# Interface substitutions in a minibinder directed at CqsS

The target is a Bacteroidota protein annotated as the CAI-1 autoinducer sensor kinase/phosphatase CqsS, of which this sequence may be a single domain.

Target sequence: MTQVRKVLVAEDSSVIINLTKNVLMFENYHITAVKNGKQVLEKLAKEDFDLILMDINMPEMDGIECTTAIRALENPNKANIPIVAITGNYKNYTMDDFKKAGLNDYVQKPLDYDHLLATVKKHLS

Starting minibinder (85 residues): NSDEDMTPEEIEDVDMAYYSLVARIADLLKQPMTEAALRKVRRLRAAVQGALDTPDGEQLRIAADGLYRKAERAHREYQRQEGAQ

Predicted complex (target, then binder):
């Protein structure tokens, strides 16, 4: 009973989306990519995911706002999905800031894809 | 020469052209890393160094460098297996 793990990637850069897809698909993860927080919520309403990679600095609804909205969902299977932040400005945030927002971990830009993959595997275990 | 400002569409076209080179490196890593394959990776990684001086261009260079390091390790493993036979 082997099931493909599904990862939702929220990122507005086509470069980062495609690089991330390339790495994660090599490990046999199924990748869905969206470009803003509204689209994250729309996808969660229609599909199940095992992990979300969330860029904090998305246009319209940023990743903090999006995470807060996800944690407020009534369905616990969706409200409790592991969320790993992708951030370019790590030093403006503490681990407590991330925990208060409901984030489970983070990876700093520019992305080291070995580190990203290790972090994803940690939260999918 | 001409106006050096690029439109967002022109920037994305250039970035995606460099992404295609990085994707070719990743494809080579799916095959045995022979000496010939490593030479191709080396050439592709060198081409990616021309990516734009932007955050996305920097990400492309970093990805190519990481893939190149993986290719070097895979080649050493390939050589070890060949020498063991």
């Amino acid at each position: 009973m082997t099931q493909v793990r599904k990862v939702l990637v929220a990122e507005d850069s086509s470069v980062i989306i495609n690089l991330t897809k390339n790495v994660l698909m090599f490990e046999n993860y199924h990748i869905t990519a969206v470009k803003n927080g509204k689209q994250v919520l729309e996808k969660l309403a229609k599909e199940d995911f095992d992990l979300i990679l969330m860029d904090i600095n998305m246009p319209e609804m940023d990743g903090i706002e999006c995470t807060t909205a996800i944690r407020a969902l009534e369905n616990p299977n969706k409200a409790n999905i592991p969320i790993v932040a992708i951030t370019g400005n790590y030093k403006n945030y503490t681990m407590d800031d991330f925990k208060k927002a409901g984030l489970n971990d983070y990876v700093q830009k520019p992305l080291d894809y070995d580190h990203l993959l290790a972090t994803v595997k940690k939260h999918l275990s | 020469n001409s106006d050096e400002d690029m439109t967002p569409e022109e920037i994305e076209d250039v970035d995606m052209a460099y992404y295609s080179l990085v994707a070719r490196i990743a494809d080579l890593l799916k095959q045995p890393m022979t000496e010939a394959a490593l030479r191709k990776v080396r050439r592709l990684r060198a081409a990616v160094q021309g990516a734009l001086d932007t955050p996305d261009g920097e990400q492309l260079r970093i990805a190519a460098d990481g893939l190149y390091r993986k290719a070097e390790r895979a080649h050493r493993e390939y050589q070890r297996q060949e020498g063991a036979q």

The site on the target combines a mostly helical stretch (S13, V15, I16, N18, L19, N22, V23, F26, E27) with a loop (P110, L111, D112) and the helix that follows it (Y113, D114, L117). The binder faces it with helix 1 and helix 3.

All structures and binding effects are computed, not measured. Each variant is compared with the baseline, the best design so far, which is initially the starting sequence.

## 1. D56M, L60F and I62K

On binder helix 3, D56 hydrogen-bonds to target S13 and touches V15, L60 lies against target V15 and L19, and I62 meets target P110. As modeled, replacing all three appears to impair binding severely. The variant has no reliable pose, and no single substitution can be blamed.

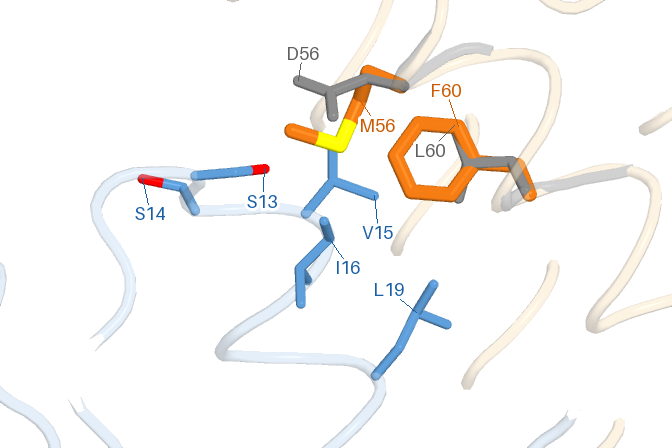
D56M and L60F overlaid on the baseline pose near target S13, V15 and L19, with old side chains gray, new ones orange and target residues blue. The close-ups each come from a single predicted structure, whose polar contacts are dashed; the discussion ignores those that don't recur across predictions.

## 2. E12L, Y19W and Q59F

On binder helix 1, E12 hydrogen-bonds to target S14, while Y19 rests on target N18 and L19 and hydrogen-bonds to the N18 backbone. On helix 3, Q59 contacts target P110 and L111 and hydrogen-bonds to the L111 backbone. Per the model, these substitutions probably lower affinity sharply. The new contacts are uncertain, but lost polar interactions may contribute.

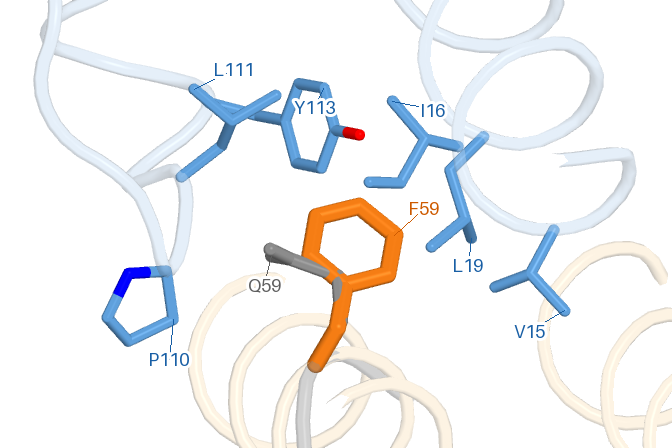
Q59F overlaid on the baseline pose near target P110, L111 and Y113.

## 3. D15M

Binder D15, on helix 1, touches target V15. Should it become methionine, recognition of the target is predicted to deteriorate greatly. No dependable pose emerges, and the original contact does not explain the loss, since methionine ordinarily suits a valine neighbor.

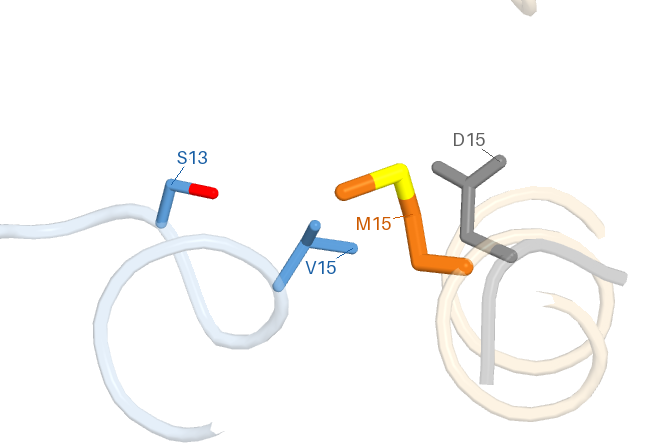
D15M overlaid on the baseline pose beside target S13 and V15.

## 4. Y19R

Arginine replaces binder Y19, whose ring covers target N18 and L19. The substitution is expected to make the design bind much worse. The variant cannot be placed reliably; a flexible, charged chain is probably a poor replacement for a flat ring against leucine.

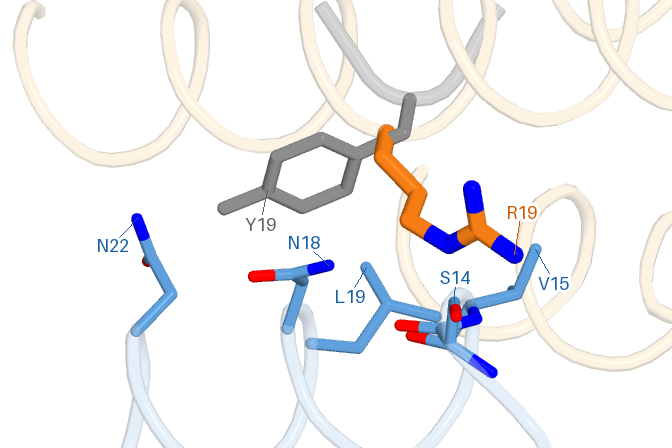
Y19R overlaid on the baseline pose near target N18, L19 and N22.

## 5. L60M

Binder L60 sits against the hydrophobic target residues V15 and L19. The binder carrying L60M falls far below the baseline in predicted binding. Its pose is unresolved, but because both side chains are nonpolar, leucine's branched shape may be what matters.

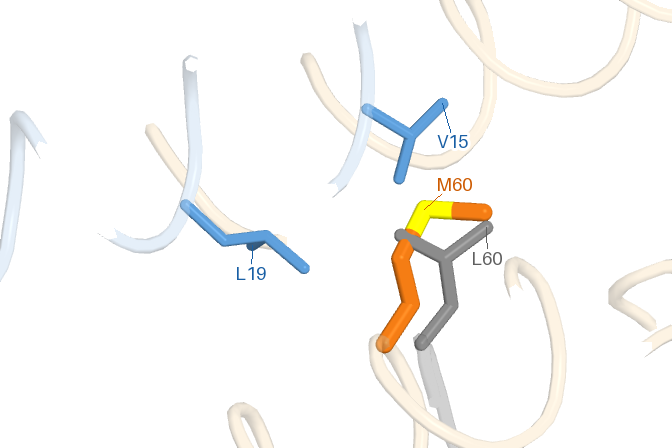
L60M beside target V15 and L19.

## 6. D15M, V22N and Q59L

Binder D15 and V22, on helix 1, touch target V15 and L19 respectively, and Q59 engages the target loop. According to the prediction, these substitutions make the binder much worse at holding the target. No clear pose results. D15M alone is already costly, so little can be inferred about the other two.

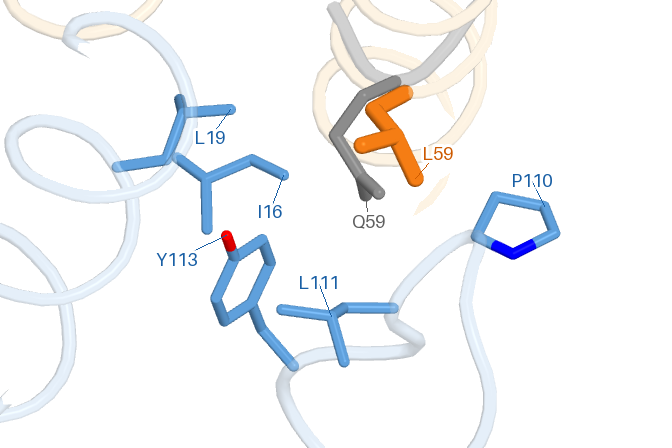
Q59L overlaid on the baseline pose near target I16, P110 and L111.

## 7. M16N

Binder M16, on helix 1, leans on target S14. Modeling asparagine here appears to impair binding, though less drastically than the preceding changes. The placement is uncertain, but the shorter side chain may lose that contact, and asparagine also favors helices less than methionine does.

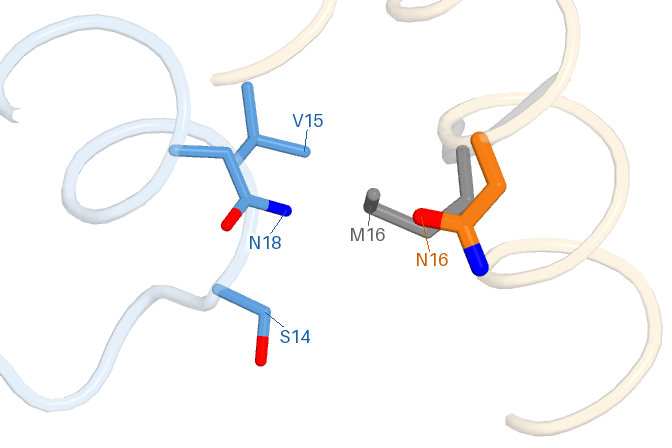
M16N near target S14, V15 and N18.

## 8. D56W

Binder D56 hydrogen-bonds to target S13, next to V15. Per the model, tryptophan here probably lowers affinity greatly. Its contacts cannot be assigned, but exchanging a small hydrogen-bond acceptor for a bulky ring plausibly deprives the serine of its partner.

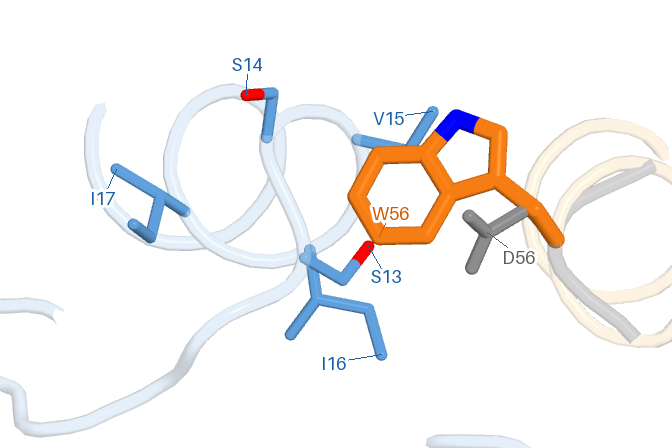
D56W overlaid on the baseline pose near target S13, V15 and I16.

## 9. Y19L, Q59F and K70Y

Binder Y19 contacts target N18 and L19, Q59 meets the target loop, and K70, on helix 3, forms a salt bridge with target D114. Should all three substitutions be made, recognition is expected to deteriorate sharply. No credible complex is obtained, and the three effects cannot be separated.

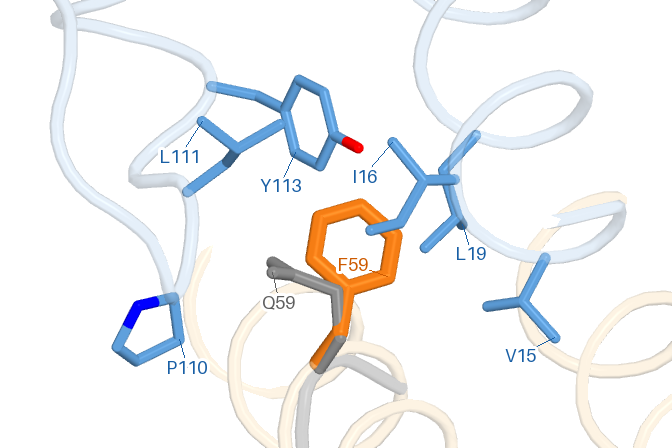
Q59F overlaid on the baseline pose near target L19, P110 and L111.

## 10. A26L, Q59Y and K70Y

Binder A26, on helix 1, only grazes target N22, while Q59 bonds to the target L111 backbone and K70 pairs with target D114. This combination is predicted to make the design bind much worse. Without a trustworthy pose, the responsible substitution remains unknown.

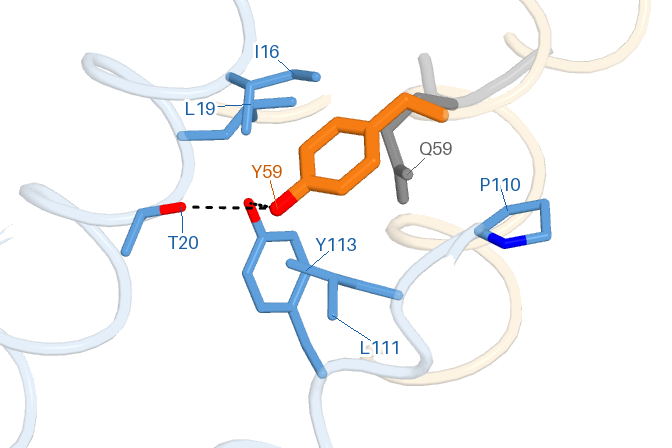
Q59Y near target I16, P110, L111 and Y113.

## 11. Q59P

Binder Q59 lies against target P110 and L111. The variant carrying proline there underperforms the baseline by a wide margin in computed binding. Its pose is undetermined. Proline cannot reproduce glutamine's hydrogen bond and tends to disrupt helices, so the cost may involve both the contact and the fold.

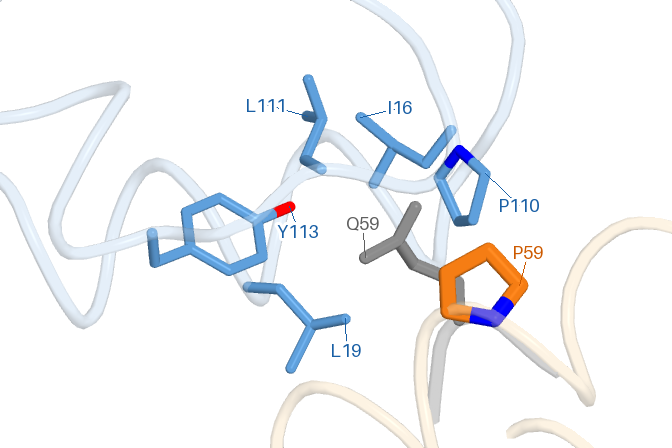
Q59P overlaid on the baseline pose near target P110, L111 and Y113.

## 12. A63L

Binder A63, on helix 3, presents its methyl group to target L19. According to the prediction, leucine makes the binder far worse at holding the target. No reliable arrangement is found; the branched side chain may fit this spot poorly despite its suitable hydrophobicity.

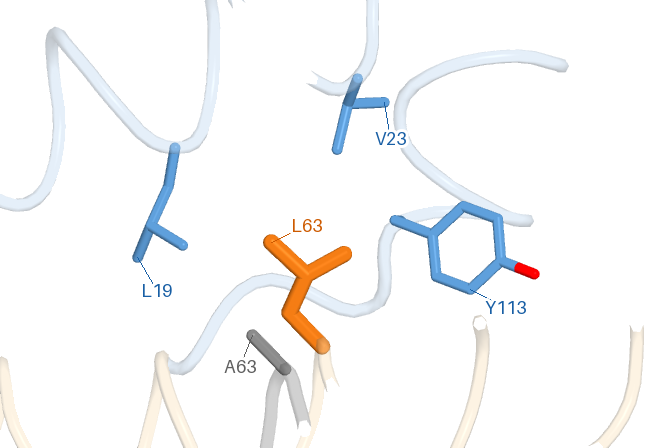
A63L near target L19, V23 and Y113.

## 13. Y19Q

Glutamine replaces binder Y19 opposite target N18 and L19. In the model, this appears to impair binding, although less than arginine does. The new contacts are unclear. Glutamine can still form hydrogen bonds, which suggests that tyrosine's ring is part of its value.

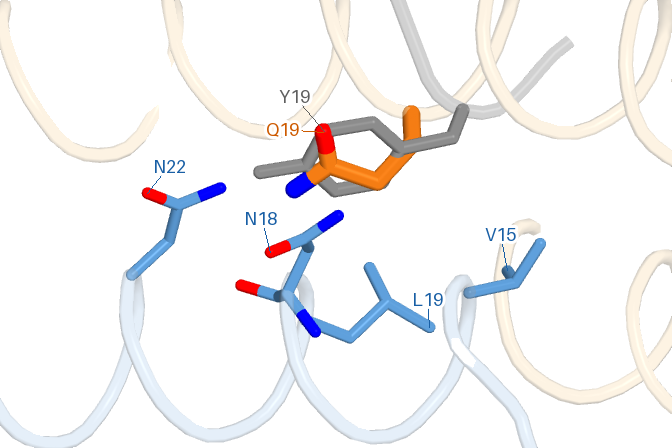
Y19Q near target N18, L19 and N22.

## 14. Y19L, A26H and A63I

Binder Y19 and A63 both touch target L19, and A26 lies just within reach of target N22. Per the model, the three substitutions probably reduce affinity greatly. The pose is ambiguous. The loss is consistent with the single substitutions at binder positions 19 and 63, and says little about A26H.

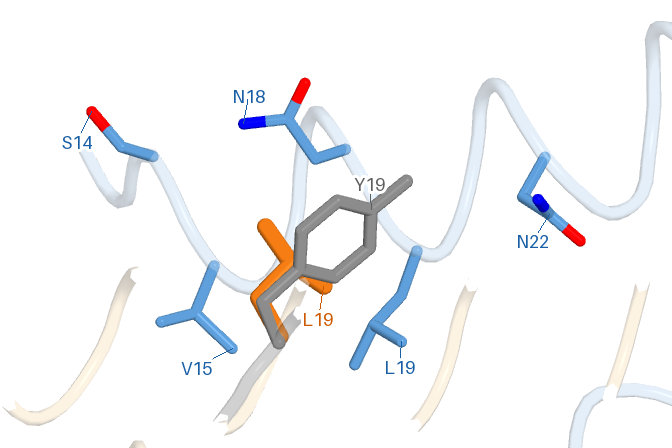
Y19L overlaid on the baseline pose near target N18, L19 and N22.

## 15. D3A, D13R and K70R

Binder D3, in a loop, and D13, on helix 1, make no lasting contact with the target, whereas K70 pairs with target D114. Should these substitutions be made, recognition is predicted to improve.

Binder R70 keeps the salt bridge, and A3 and R13 still lack stable partners, so the contacts do not explain the gain. A more positive binder may suit a site containing target E27, D112 and D114, but no substitution is isolated. All three carry forward into the new baseline.

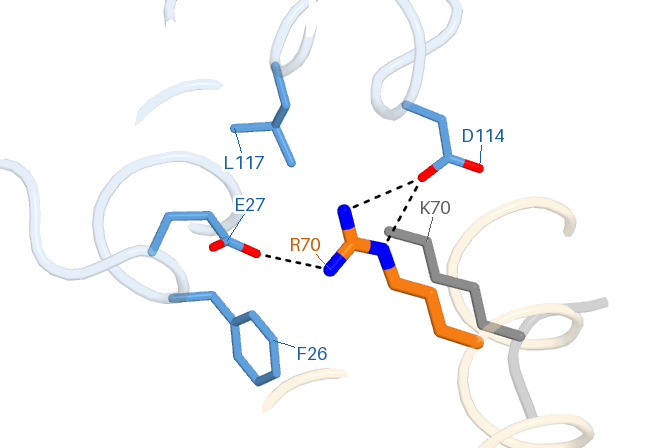
K70R near target F26, E27, D114 and L117.

## 16. A23N, L29F and Q59Y

On helix 1 of the new baseline, A23 brushes target N22 and L29 rests on target F26, while Q59 on helix 3 still engages the target loop. The binder carrying these substitutions falls well short of the baseline in predicted binding. It has no convincing pose. Every variant that replaces Q59 fares poorly, although only proline is tested alone.

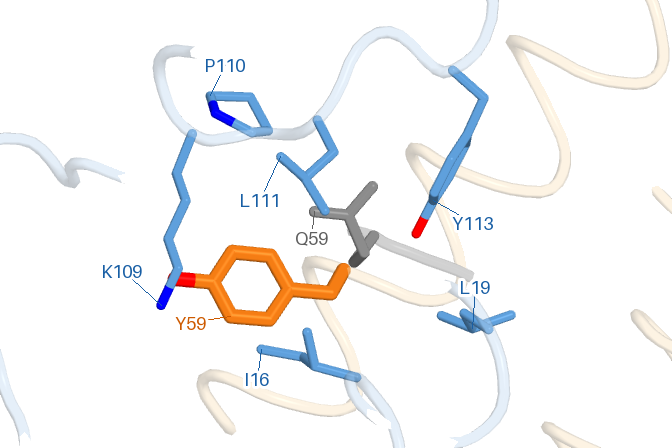
Q59Y near target K109, P110, L111 and Y113.

## 17. I62M, A63Y and R70H

Binder I62 touches target P110, A63 now contacts target L19 and Y113, and R70 pairs with target D114. According to the prediction, the substitutions leave the binder about as good at holding the target, and the baseline is retained.

Binder M62 spans target P110, L111 and D112. Y63 adds contacts with target N22 and V23, including a hydrogen bond to N22, and Q59 reaches target I16. However, H70 loses the salt bridge and binder V22 leaves target L19, so gains and losses may cancel. Because tyrosine is accommodated here, size alone is unlikely to explain the A63L result.

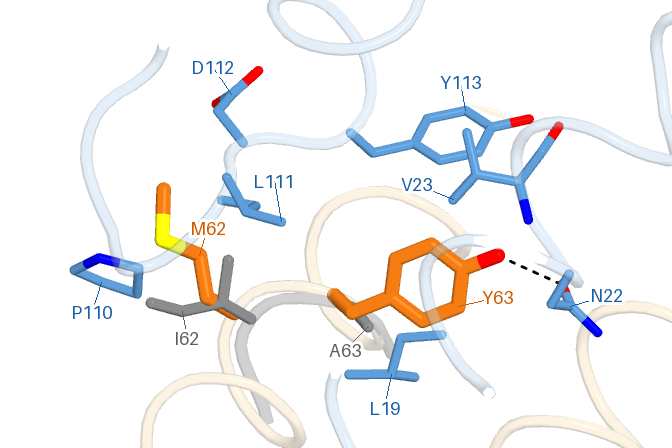
A63Y and I62M near target L19, N22, V23, P110 and D112.

## 18. D56L

Leucine replaces binder D56, the similarly shaped residue that bonds to target S13 and touches V15. This is expected to make the design bind much worse.

L56 contacts target V15 and I16, and binder R70 gains target F26, but the S13 hydrogen bond disappears. Binder D15 and L60 also lose target V15, and Y19 loses its bond to the target N18 backbone. Together with D56W, this suggests that nonpolar contact cannot replace aspartate's polar interaction.

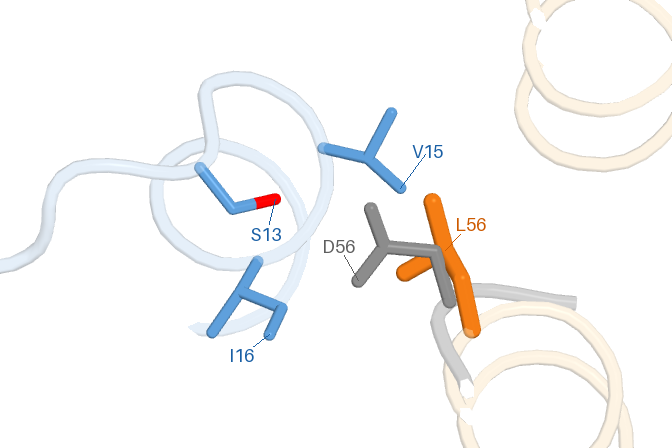
D56L beside target S13, V15 and I16.

## 19. A26F

Binder A26 makes only marginal contact with target N22. Modeled with phenylalanine here, the design appears to bind far more strongly, and it becomes the baseline.

The new ring lies against target L19, N22, V23 and F26, probably covering a largely hydrophobic patch that alanine leaves open. Binder R70 trades its salt bridge with target D114 for contact with target F26. Binder D15 leaves target V15, and Y19 loses its bond to the target N18 backbone. The added packing seems to outweigh these losses.

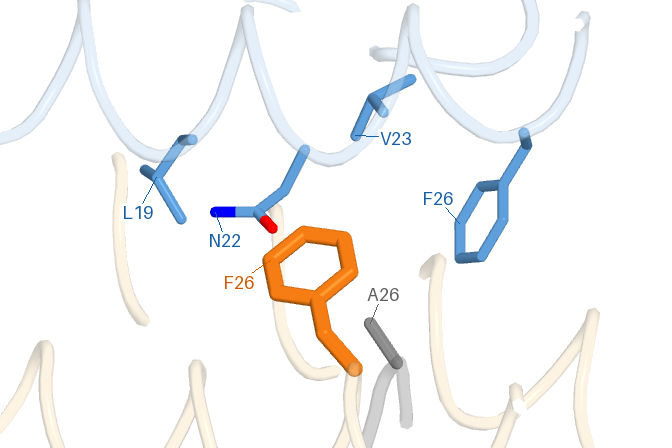
A26F against target L19, N22, V23 and F26.

## The final design and what the site favors

The best design carries D3A, D13R, A26F and K70R. Its predicted binding is far better than that of the start, and its interface is modeled with confidence.

Final sequence: NSAEDMTPEEIERVDMAYYSLVARIFDLLKQPMTEAALRKVRRLRAAVQGALDTPDGEQLRIAADGLYRRAERAHREYQRQEGAQ

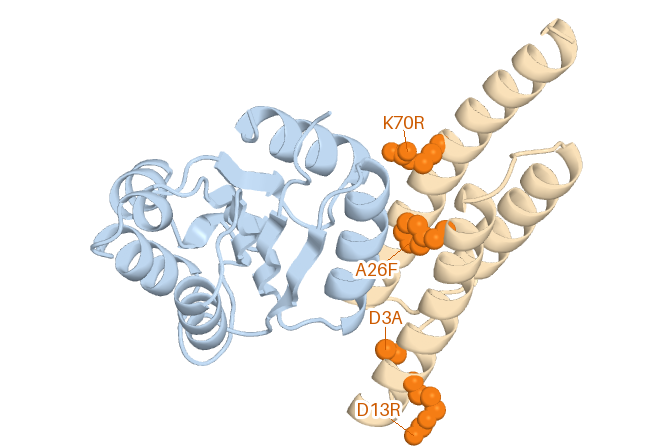
The final complex, with the target pale blue, the binder pale orange and side chains that differ from the start as orange spheres.

The predictions favor a hydrophobic face built around target L19. Phenylalanine at binder position 26 gives the only gain traced to a single substitution. Binder Y19, V22, L60 and A63 surround the same leucine, and L29 covers target F26. Tyrosine is preferred at binder position 19, where it now hydrogen-bonds to target N22, and leucine is preferred to methionine at 60. Position 63 accepts alanine or, in one combination, tyrosine.

Around this face, the predictions favor polar partners: binder D56 for target S13 and, less certainly, Q59 for the target L111 backbone, with E58 and I62 against target P110. Binder R69 and R73 supply the final salt bridges to target D114.

The predictions disfavor hydrophobic replacements for binder D56, proline at 59, leucine at 63, and arginine or glutamine at 19, along with D15M and M16N. Added bulk appears most useful where it reaches uncovered nonpolar surface while leaving the hydrogen bonds to target S13 and L111 intact.